# Nanobody variants against a Knr4/Smi1-like protein

The target is a Knr4/Smi1-like domain-containing protein from Bacteroidota.

Target sequence: MDYFDLVLEKIFSFENLGIKKMNNGAVLIGAAPHVAQKAFNHGIFKPLESKDIDFLEMENKTSLPKDYIDFLTQKSNGLNYFVGCLSFDGLRKQLGRDEEAAAQPFSLSDTNVWEKPKNAKPEYFFIGGYGYDGSKLYIDKITNKVHYCARRDATSLKEWNNFEEMMISETERIFKLFDDKGVRLVTSKETLPI

Starting nanobody, numbered sequentially like the target: QVQLQESGGGLVQPGGSLRLSCAASGFTFDDYDMYWVRQAPEKGLEWVSTILPGGSRAYYKDSVKGRFTVSRDNAKNTLYLQMNSLKPEDAAQYYCARMPPYLNFDDYFDYRGQGTQVTVSS

Computed backbone of the complex, before any changes:
Amino acid sequence: MDYFDLVLEKIFSFENLGIKKMNNGAVLIGAAPHVAQKAFNHGIFKPLESKDIDFLEMENKTSLPKDYIDFLTQKSNGLNYFVGCLSFDGLRKQLGRDEEAAAQPFSLSDTNVWEKPKNAKPEYFFIGGYGYDGSKLYIDKITNKVHYCARRDATSLKEWNNFEEMMISETERIFKLFDDKGVRLVTSKETLPI
Amino acid sequence: QVQLQESGGGLVQPGGSLRLSCAASGFTFDDYDMYWVRQAPEKGLEWVSTILPGGSRAYYKDSVKGRFTVSRDNAKNTLYLQMNSLKPEDAAQYYCARMPPYLNFDDYFDYRGQGTQVTVSS
Repeated sequence: MDYFDLVLEKIFSFENLGIKKMNNGAVLIGAAPHVAQKAFNHGIFKPLESKDIDFLEMENKTSLPKDYIDFLTQKSNGLNYFVGCLSFDGLRKQLGRDEEAAAQPFSLSDTNVWEKPKNAKPEYFFIGGYGYDGSKLYIDKITNKVHYCARRDATSLKEWNNFEEMMISETERIFKLFDDKGVRLVTSKETLPI
Repeated sequence: QVQLQESGGGLVQPGGSLRLSCAASGFTFDDYDMYWVRQAPEKGLEWVSTILPGGSRAYYKDSVKGRFTVSRDNAKNTLYLQMNSLKPEDAAQYYCARMPPYLNFDDYFDYRGQGTQVTVSS
């Protein structure tokens, strides 16, 4: 059982609250009306093709981490837990706010190309973050470790040995913080990994 | 409470220019993507432009690229849209909008202002 089997088990445990499948291949799981009228707790997206990775590497002027390439191409173009409590970024192919454009992950390039936190080194590749305060996760391509940092400062505040370990640890942790309708059982700040 | 207030609309001739402003309050402005959207009579909302929280990158609908420029002044909690070379098809009520804090593709109207009217006529 790989880490993504755990991810699927957790997000689809909310399927009795509804599933919305989009034409672009996004799957939104578990209606969350306590958050907003049309909100869903979780989202997964159609995996990328190799040409999409070529585009991302060209746009970012660097190679992407192998573990994240494998995630994007073999599992999902990003991921969203509990209406953005924790999100993993991907490639946005459509701009705007129409129905299909809204059903896409947050952009990898917005952080990595345009608004990189200070103290970020060239080998850091940002992969997502936490909705409470915009704090972020990145992979250090030299060590293959995943790091947690403040929104605007890439100084590491917590680390995991690799992407798989982080995905398992954070998925198990986050899903304990919400009830079976996606209502948070803790304060918003307590959703952070520290 | 979140408030957005647009201003700067008016009547211009084709080829003219306008600068719209959006004053924001009630949230940490520089934490959010900001949007300009517009609505012509009897039509749906149309996305015009997006700008990242730091103002370092902007995206535009193809039909306005090269003519419109979005910017933000995070010290003043203000969003701007400079509209040049205006065309009759740009006539609409213009709204600034904050990105919804939720992953919900139908929820365009997390927060928006009352709008400001742009009219393009000879």

All structures here are computed models, and the binding outcomes drawn from them are predicted, not measured.

## 1. Tyr108Met

In the starting nanobody, the first template, Tyr108 of CDR3 makes a backbone hydrogen bond to target Arg97. The calculation strongly disfavors methionine here. The mutant cannot be placed reliably on the target, so no contacts explain the drop.

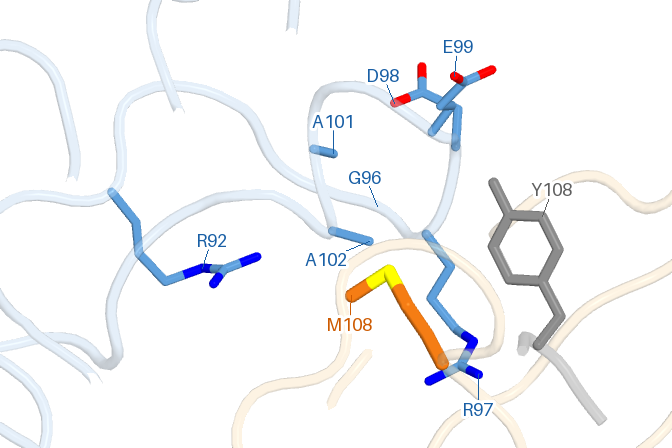
Tyr108Met laid onto the template's pose near target Arg97 and Glu99, with the old side chain gray, the new one orange and target residues blue. Each close-up shows one of several predicted models, with close polar atoms joined by dashes; the text counts only contacts that most of the models share.

## 2. Tyr102Arg

Tyr102 in CDR3 rests against target Val83. The mutant ranks higher and becomes the template. In a shifted pose, arginine forms a salt bridge with target Asp89, hydrogen-bonds to Ser87 and lies along Phe106 and Gly128 through Tyr130. Reaching the acid with a long, positive side chain probably accounts for the gain.

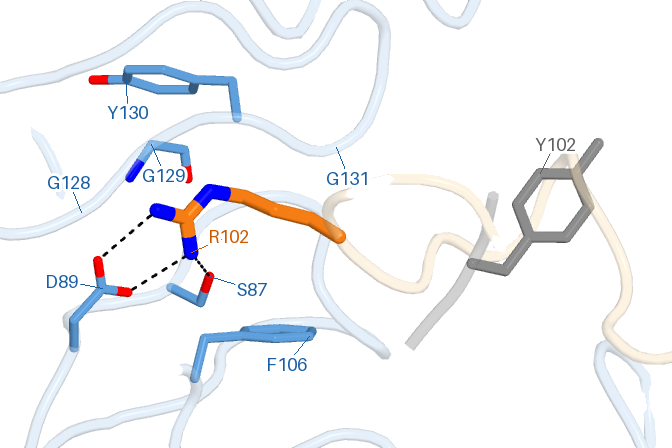
Tyr102Arg near target Ser87, Asp89 and Tyr130, with the old binder laid onto the new pose.

## 3. Tyr59Val

Tyr59 in CDR2 touches target Leu95 and hydrogen-bonds to Asp110. With valine, the design ranks lower. The short side chain still meets Leu95 but loses Asp110, suggesting that tyrosine's reach and hydroxyl matter.

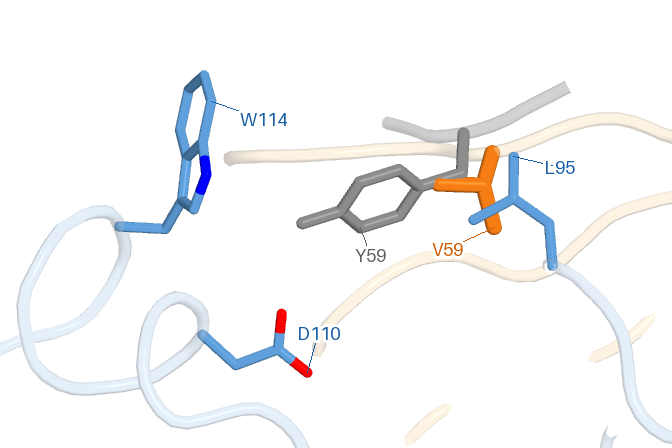
Tyr59Val with target Leu95, Asp110 and Trp114.

## 4. Pro53Lys

Pro53 in CDR2 only grazes target Glu115, Arg151 and Arg152. The swap is disfavored. Lysine settles against Arg151, and repulsion between the positive charges probably outweighs the new bonds that binder Asp30 and Asp31 make to that arginine.

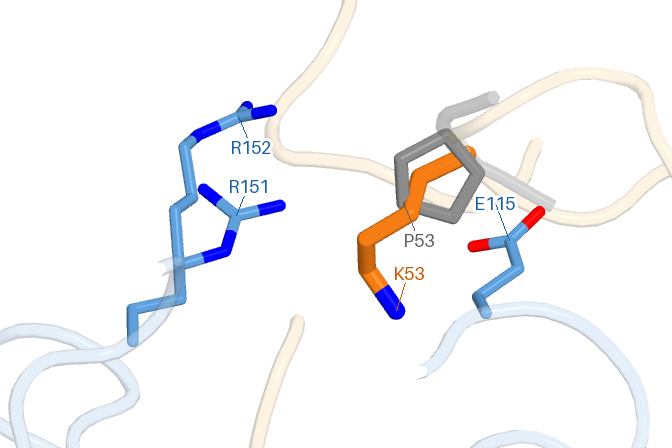
Pro53Lys with target Glu115, Arg151 and Arg152.

## 5. Leu52Phe

Leu52 in CDR2 sits against target Asp110, Trp114 and Glu115. This mutant ranks far lower. Phenylalanine keeps those neighbors, but binder Gly54 and Gly55 lose their backbone hydrogen bonds to Glu115. The bulkier ring seems to disturb the loop's fit around the carboxylate.

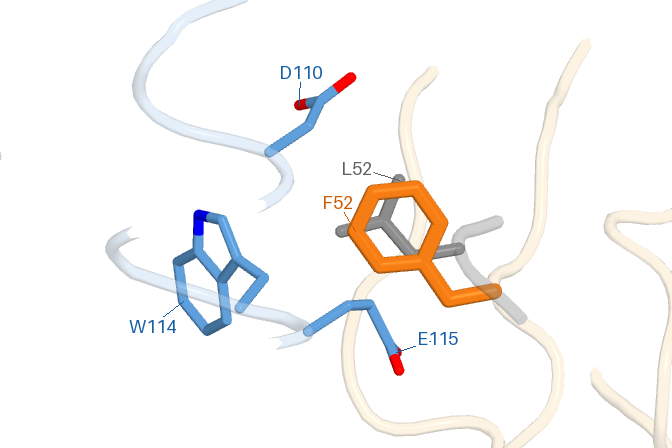
Leu52Phe beside target Asp110, Trp114 and Glu115.

## 6. Asp31Glu + Pro101Glu

Asp31 in CDR1 forms a salt bridge with target Arg152, and both it and Pro101 in CDR3 contact target Arg151. The calculation disfavors the pair. Glu101 gains a salt bridge to Arg151, but Glu31 lacks the one to Arg152, and binder Arg102 loses touch with target Gly128 and Tyr130. The losses may dominate, though neither swap can be blamed alone.

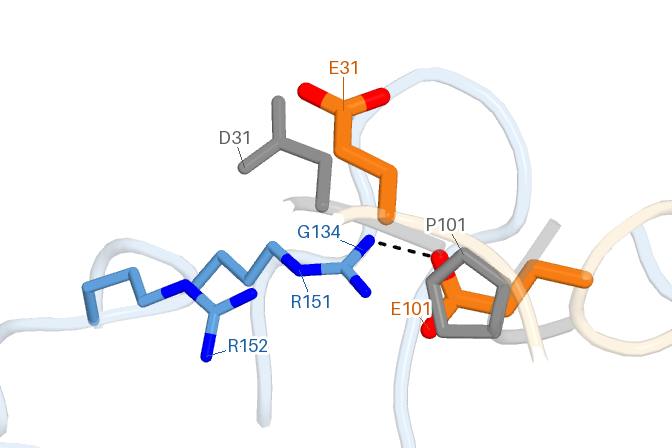
Asp31Glu + Pro101Glu with target Gly134, Arg151 and Arg152.

## 7. Pro53His + Tyr108Arg

Binder Pro53 skims target Glu115, Arg151 and Arg152, while Tyr108 in this template leans on target Ala36. The ranking is about unchanged, and the template stays. His53 hydrogen-bonds to Glu115, whereas Arg108 finds no lasting partner. A gain may offset a loss, or both swaps may matter little.

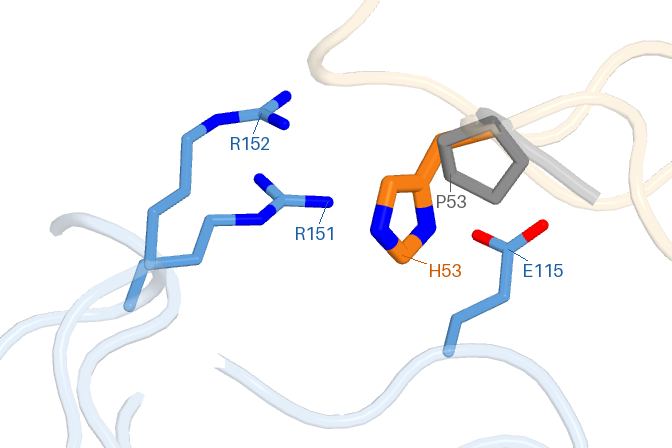
Pro53His near target Glu115, Arg151 and Arg152.

## 8. Tyr35Phe

Tyr35 in CDR1 lies against target Arg97. The mutant ranks about level with the template and is not kept. Phenylalanine preserves the contact, and binder Phe109 also reaches Arg97. The hydroxyl appears dispensable here.

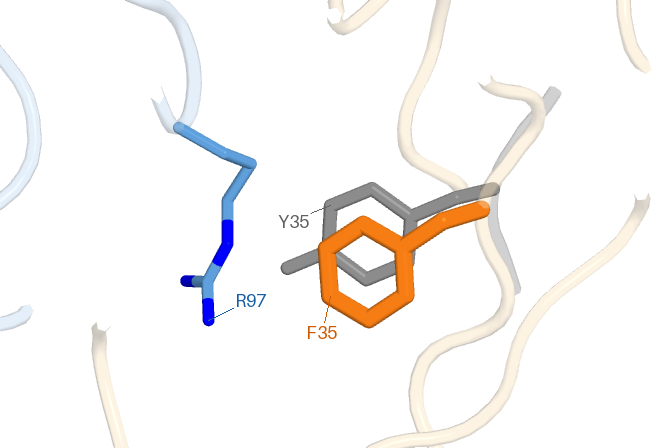
Tyr35Phe beside target Arg97.

## 9. Asp106Phe + Phe109Tyr

Neither Asp106 nor Phe109 in CDR3 touches the target consistently. The calculation favors this mutant, which becomes the template. The binder's new Phe106 nestles against target Lys38, Asp98 and Glu99, and Tyr109 meets target Arg97. Added contact and removal of a negative charge near two acids plausibly help, but the swaps' contributions cannot be separated.

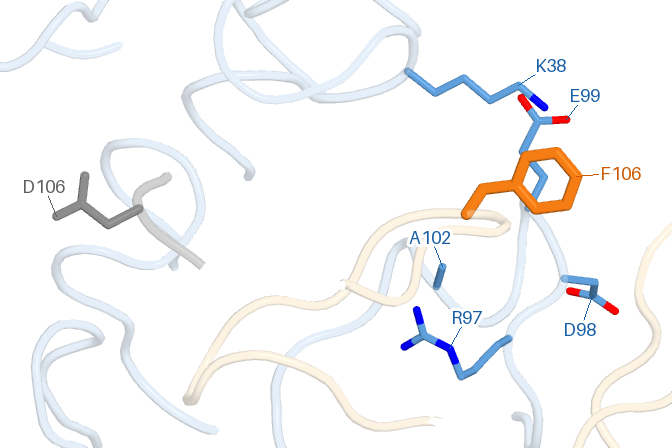
Asp106Phe near target Lys38, Asp98 and Glu99, with the old binder laid onto the new pose.

## 10. Gly54Ser + Asn104Asp

Gly54 in CDR2 bonds through its backbone to target Glu115; Asn104 in CDR3 hydrogen-bonds to target Arg97 and touches target Phe106. The calculation shows no clear preference, so the template stands. Ser54 adds a hydrogen bond to Glu115, and Asp104 forms salt bridges with target Arg92 and Arg97. However, binder Gly55 and Ser56 lose their backbone bonds to Glu115, perhaps canceling the gains.

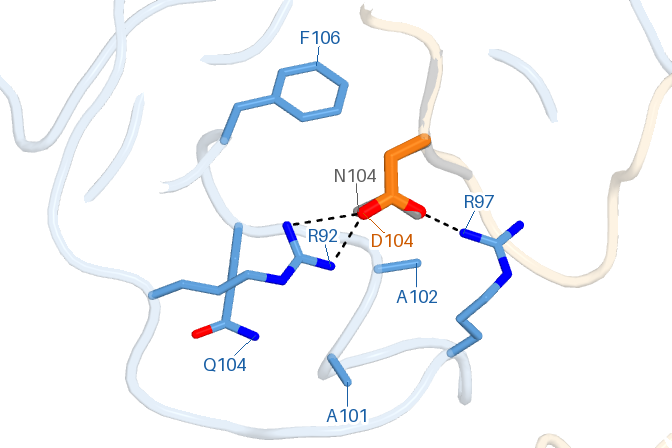
Asn104Asp with target Arg92, Arg97 and Phe106.

## 11. Gly55Arg

Gly55 in CDR2 also offers target Glu115 a backbone hydrogen bond. Arginine is heavily disfavored. It merely brushes Glu115, and binder Ser56 loses its bond to the backbone of target Trp114. The turn may need a conformation that glycine adopts more easily.

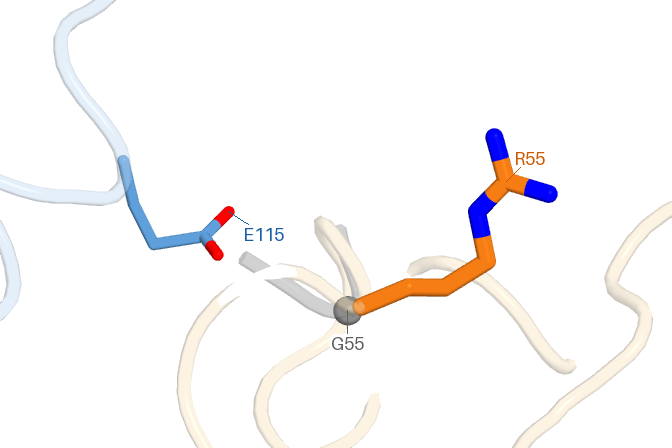
Gly55Arg beside target Glu115.

## 12. Phe106Tyr + Asp107Tyr

In CDR3, Phe106 contacts target Lys38, Asp98 and Glu99, while Asp107 hardly reaches target Arg97. The pair ranks much like the template and is set aside. Tyr106 keeps its neighbors and hydrogen-bonds to Lys38, which Tyr107 also touches. Contacts lost by binder Asp31, Met99 and Phe105 may balance these additions.

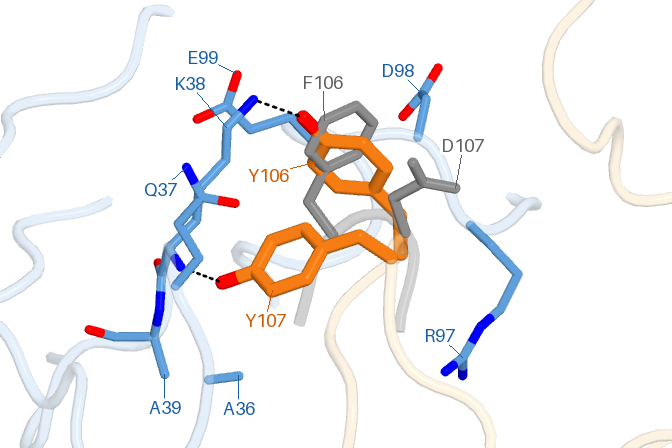
Phe106Tyr + Asp107Tyr with target Lys38, Arg97, Asp98 and Glu99.

## 13. Arg57Tyr + Arg102Tyr

Arg57 in CDR2 rests on target Trp114, and Arg102 in CDR3 bonds to target Ser87, Asp89 and the Gly129 backbone. Together the swaps rank lower. Tyr57 retains Trp114, while Tyr102 occupies much of arginine's site without its salt bridge or hydrogen bonds, the likely source of the decline.

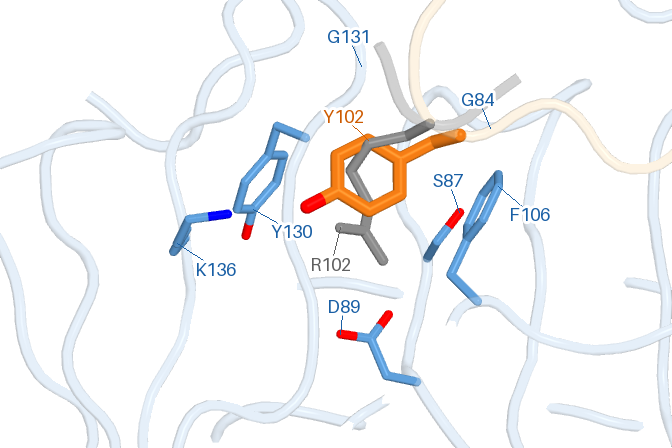
Arg102Tyr with target Ser87, Asp89 and Tyr130.

## 14. Gly54Asp

The backbone of binder Gly54 hydrogen-bonds to target Glu115. With aspartate, the design ranks far below the template. That bond survives, but two carboxylates now sit close together, and binder Gly55 loses its own bond to Glu115. Since serine was tolerated in mutant 10, charge repulsion is a likelier cause than simply adding a side chain.

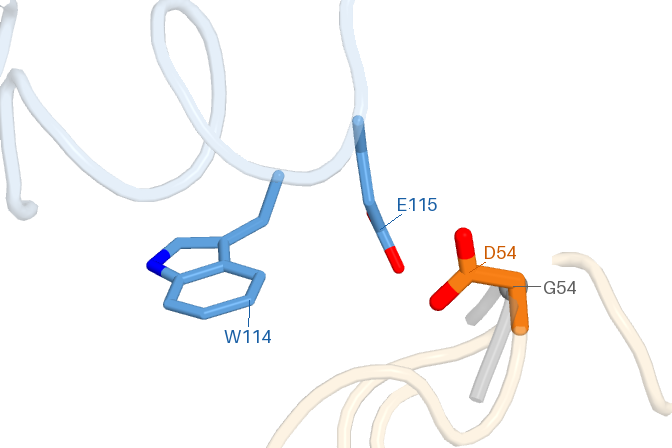
Gly54Asp near target Trp114 and Glu115.

## 15. Arg57Tyr

Binder Arg57, which lies on target Trp114, is now swapped alone. The ranking scarcely moves, and arginine stays. Tyrosine covers the same tryptophan, so either flat group seems to serve. This points to Arg102Tyr as the costly swap in mutant 13.

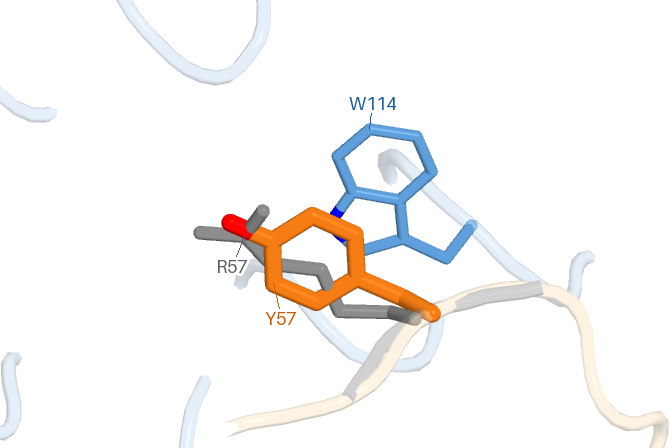
Arg57Tyr beside target Trp114.

## 16. Phe105Val

Phe105 in CDR3 touches target Ala36, Ala39 and Val83 and makes a backbone hydrogen bond to Arg97. Valine is favored and enters the template. It keeps only Ala39 and the backbone bond; meanwhile binder Pro101 gains target Gly134, and binder Arg102 loses target Phe106. A smaller residue may let the loop settle better, though the contacts alone do not explain the gain.

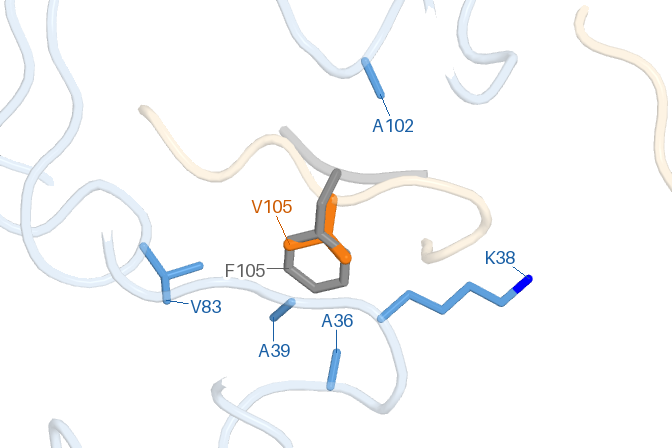
Phe105Val with target Ala36, Ala39 and Val83.

## 17. Asp107Asn

Asp107 in CDR3 now makes only glancing contact with target Lys38. The swap is neither favored nor disfavored, and is not carried forward. Asparagine just grazes target Arg97, and binder Pro101 leaves target Gly134. Charge seems to matter little at this peripheral position.

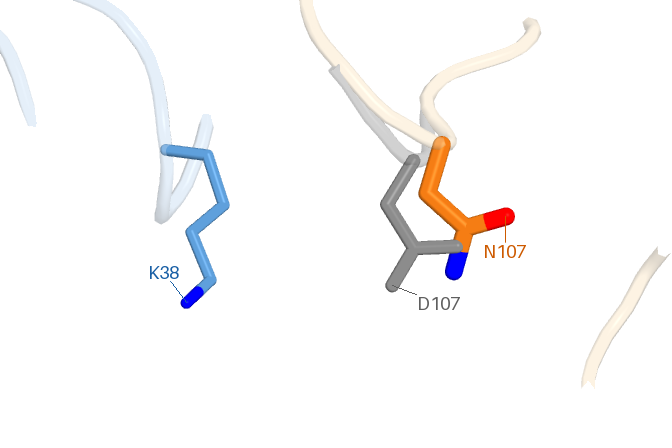
Asp107Asn near target Lys38.

## What the target wants from a binder

The best design overall is mutant 16, carrying Tyr102Arg + Phe105Val + Asp106Phe + Phe109Tyr. It ranks far higher than the start, and its interface is predicted with confidence.

Final sequence: QVQLQESGGGLVQPGGSLRLSCAASGFTFDDYDMYWVRQAPEKGLEWVSTILPGGSRAYYKDSVKGRFTVSRDNAKNTLYLQMNSLKPEDAAQYYCARMPPRLNVFDYYDYRGQGTQVTVSS

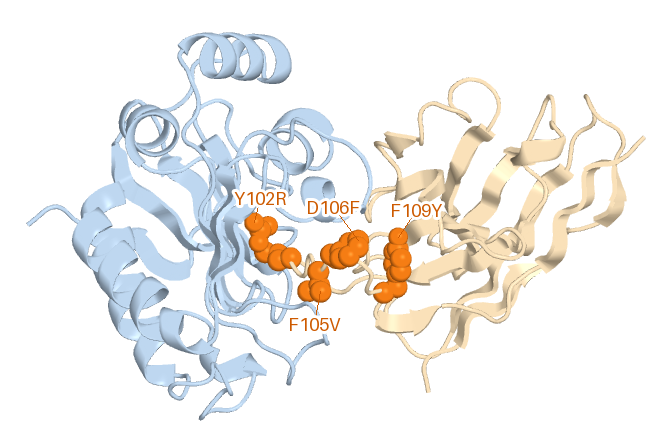
The whole final complex, with the target pale blue, the binder pale orange and side chains that differ from the start as orange spheres.

In CDR3, the predictions favor arginine at 102, paired with target Asp89 and Ser87, and valine over phenylalanine at 105. They also favor an aromatic ring at 106, against target Lys38, Asp98 and Glu99, together with Tyr109. That tyrosine joins binder Tyr35, framework Trp47 and backbone bonds from 105 and 108 around target Arg97.

In CDR2, they favor retaining Leu52 and the Gly54–Gly55–Ser56 turn that holds target Glu115, with Tyr59 reaching target Asp110. In CDR1, Asp30 and Asp31 engage target Arg151 and Arg152. Binder positions 35, 57 and 107 tolerate the replacements tried.

The calculations weigh against a bulky ring at binder position 52, lysine at 53, an acid at 54, arginine at 55, a short side chain at 59, methionine at 108, and glutamates at 31 and 101 together. Added salt bridges are not favored automatically, particularly when existing bonds are lost in exchange.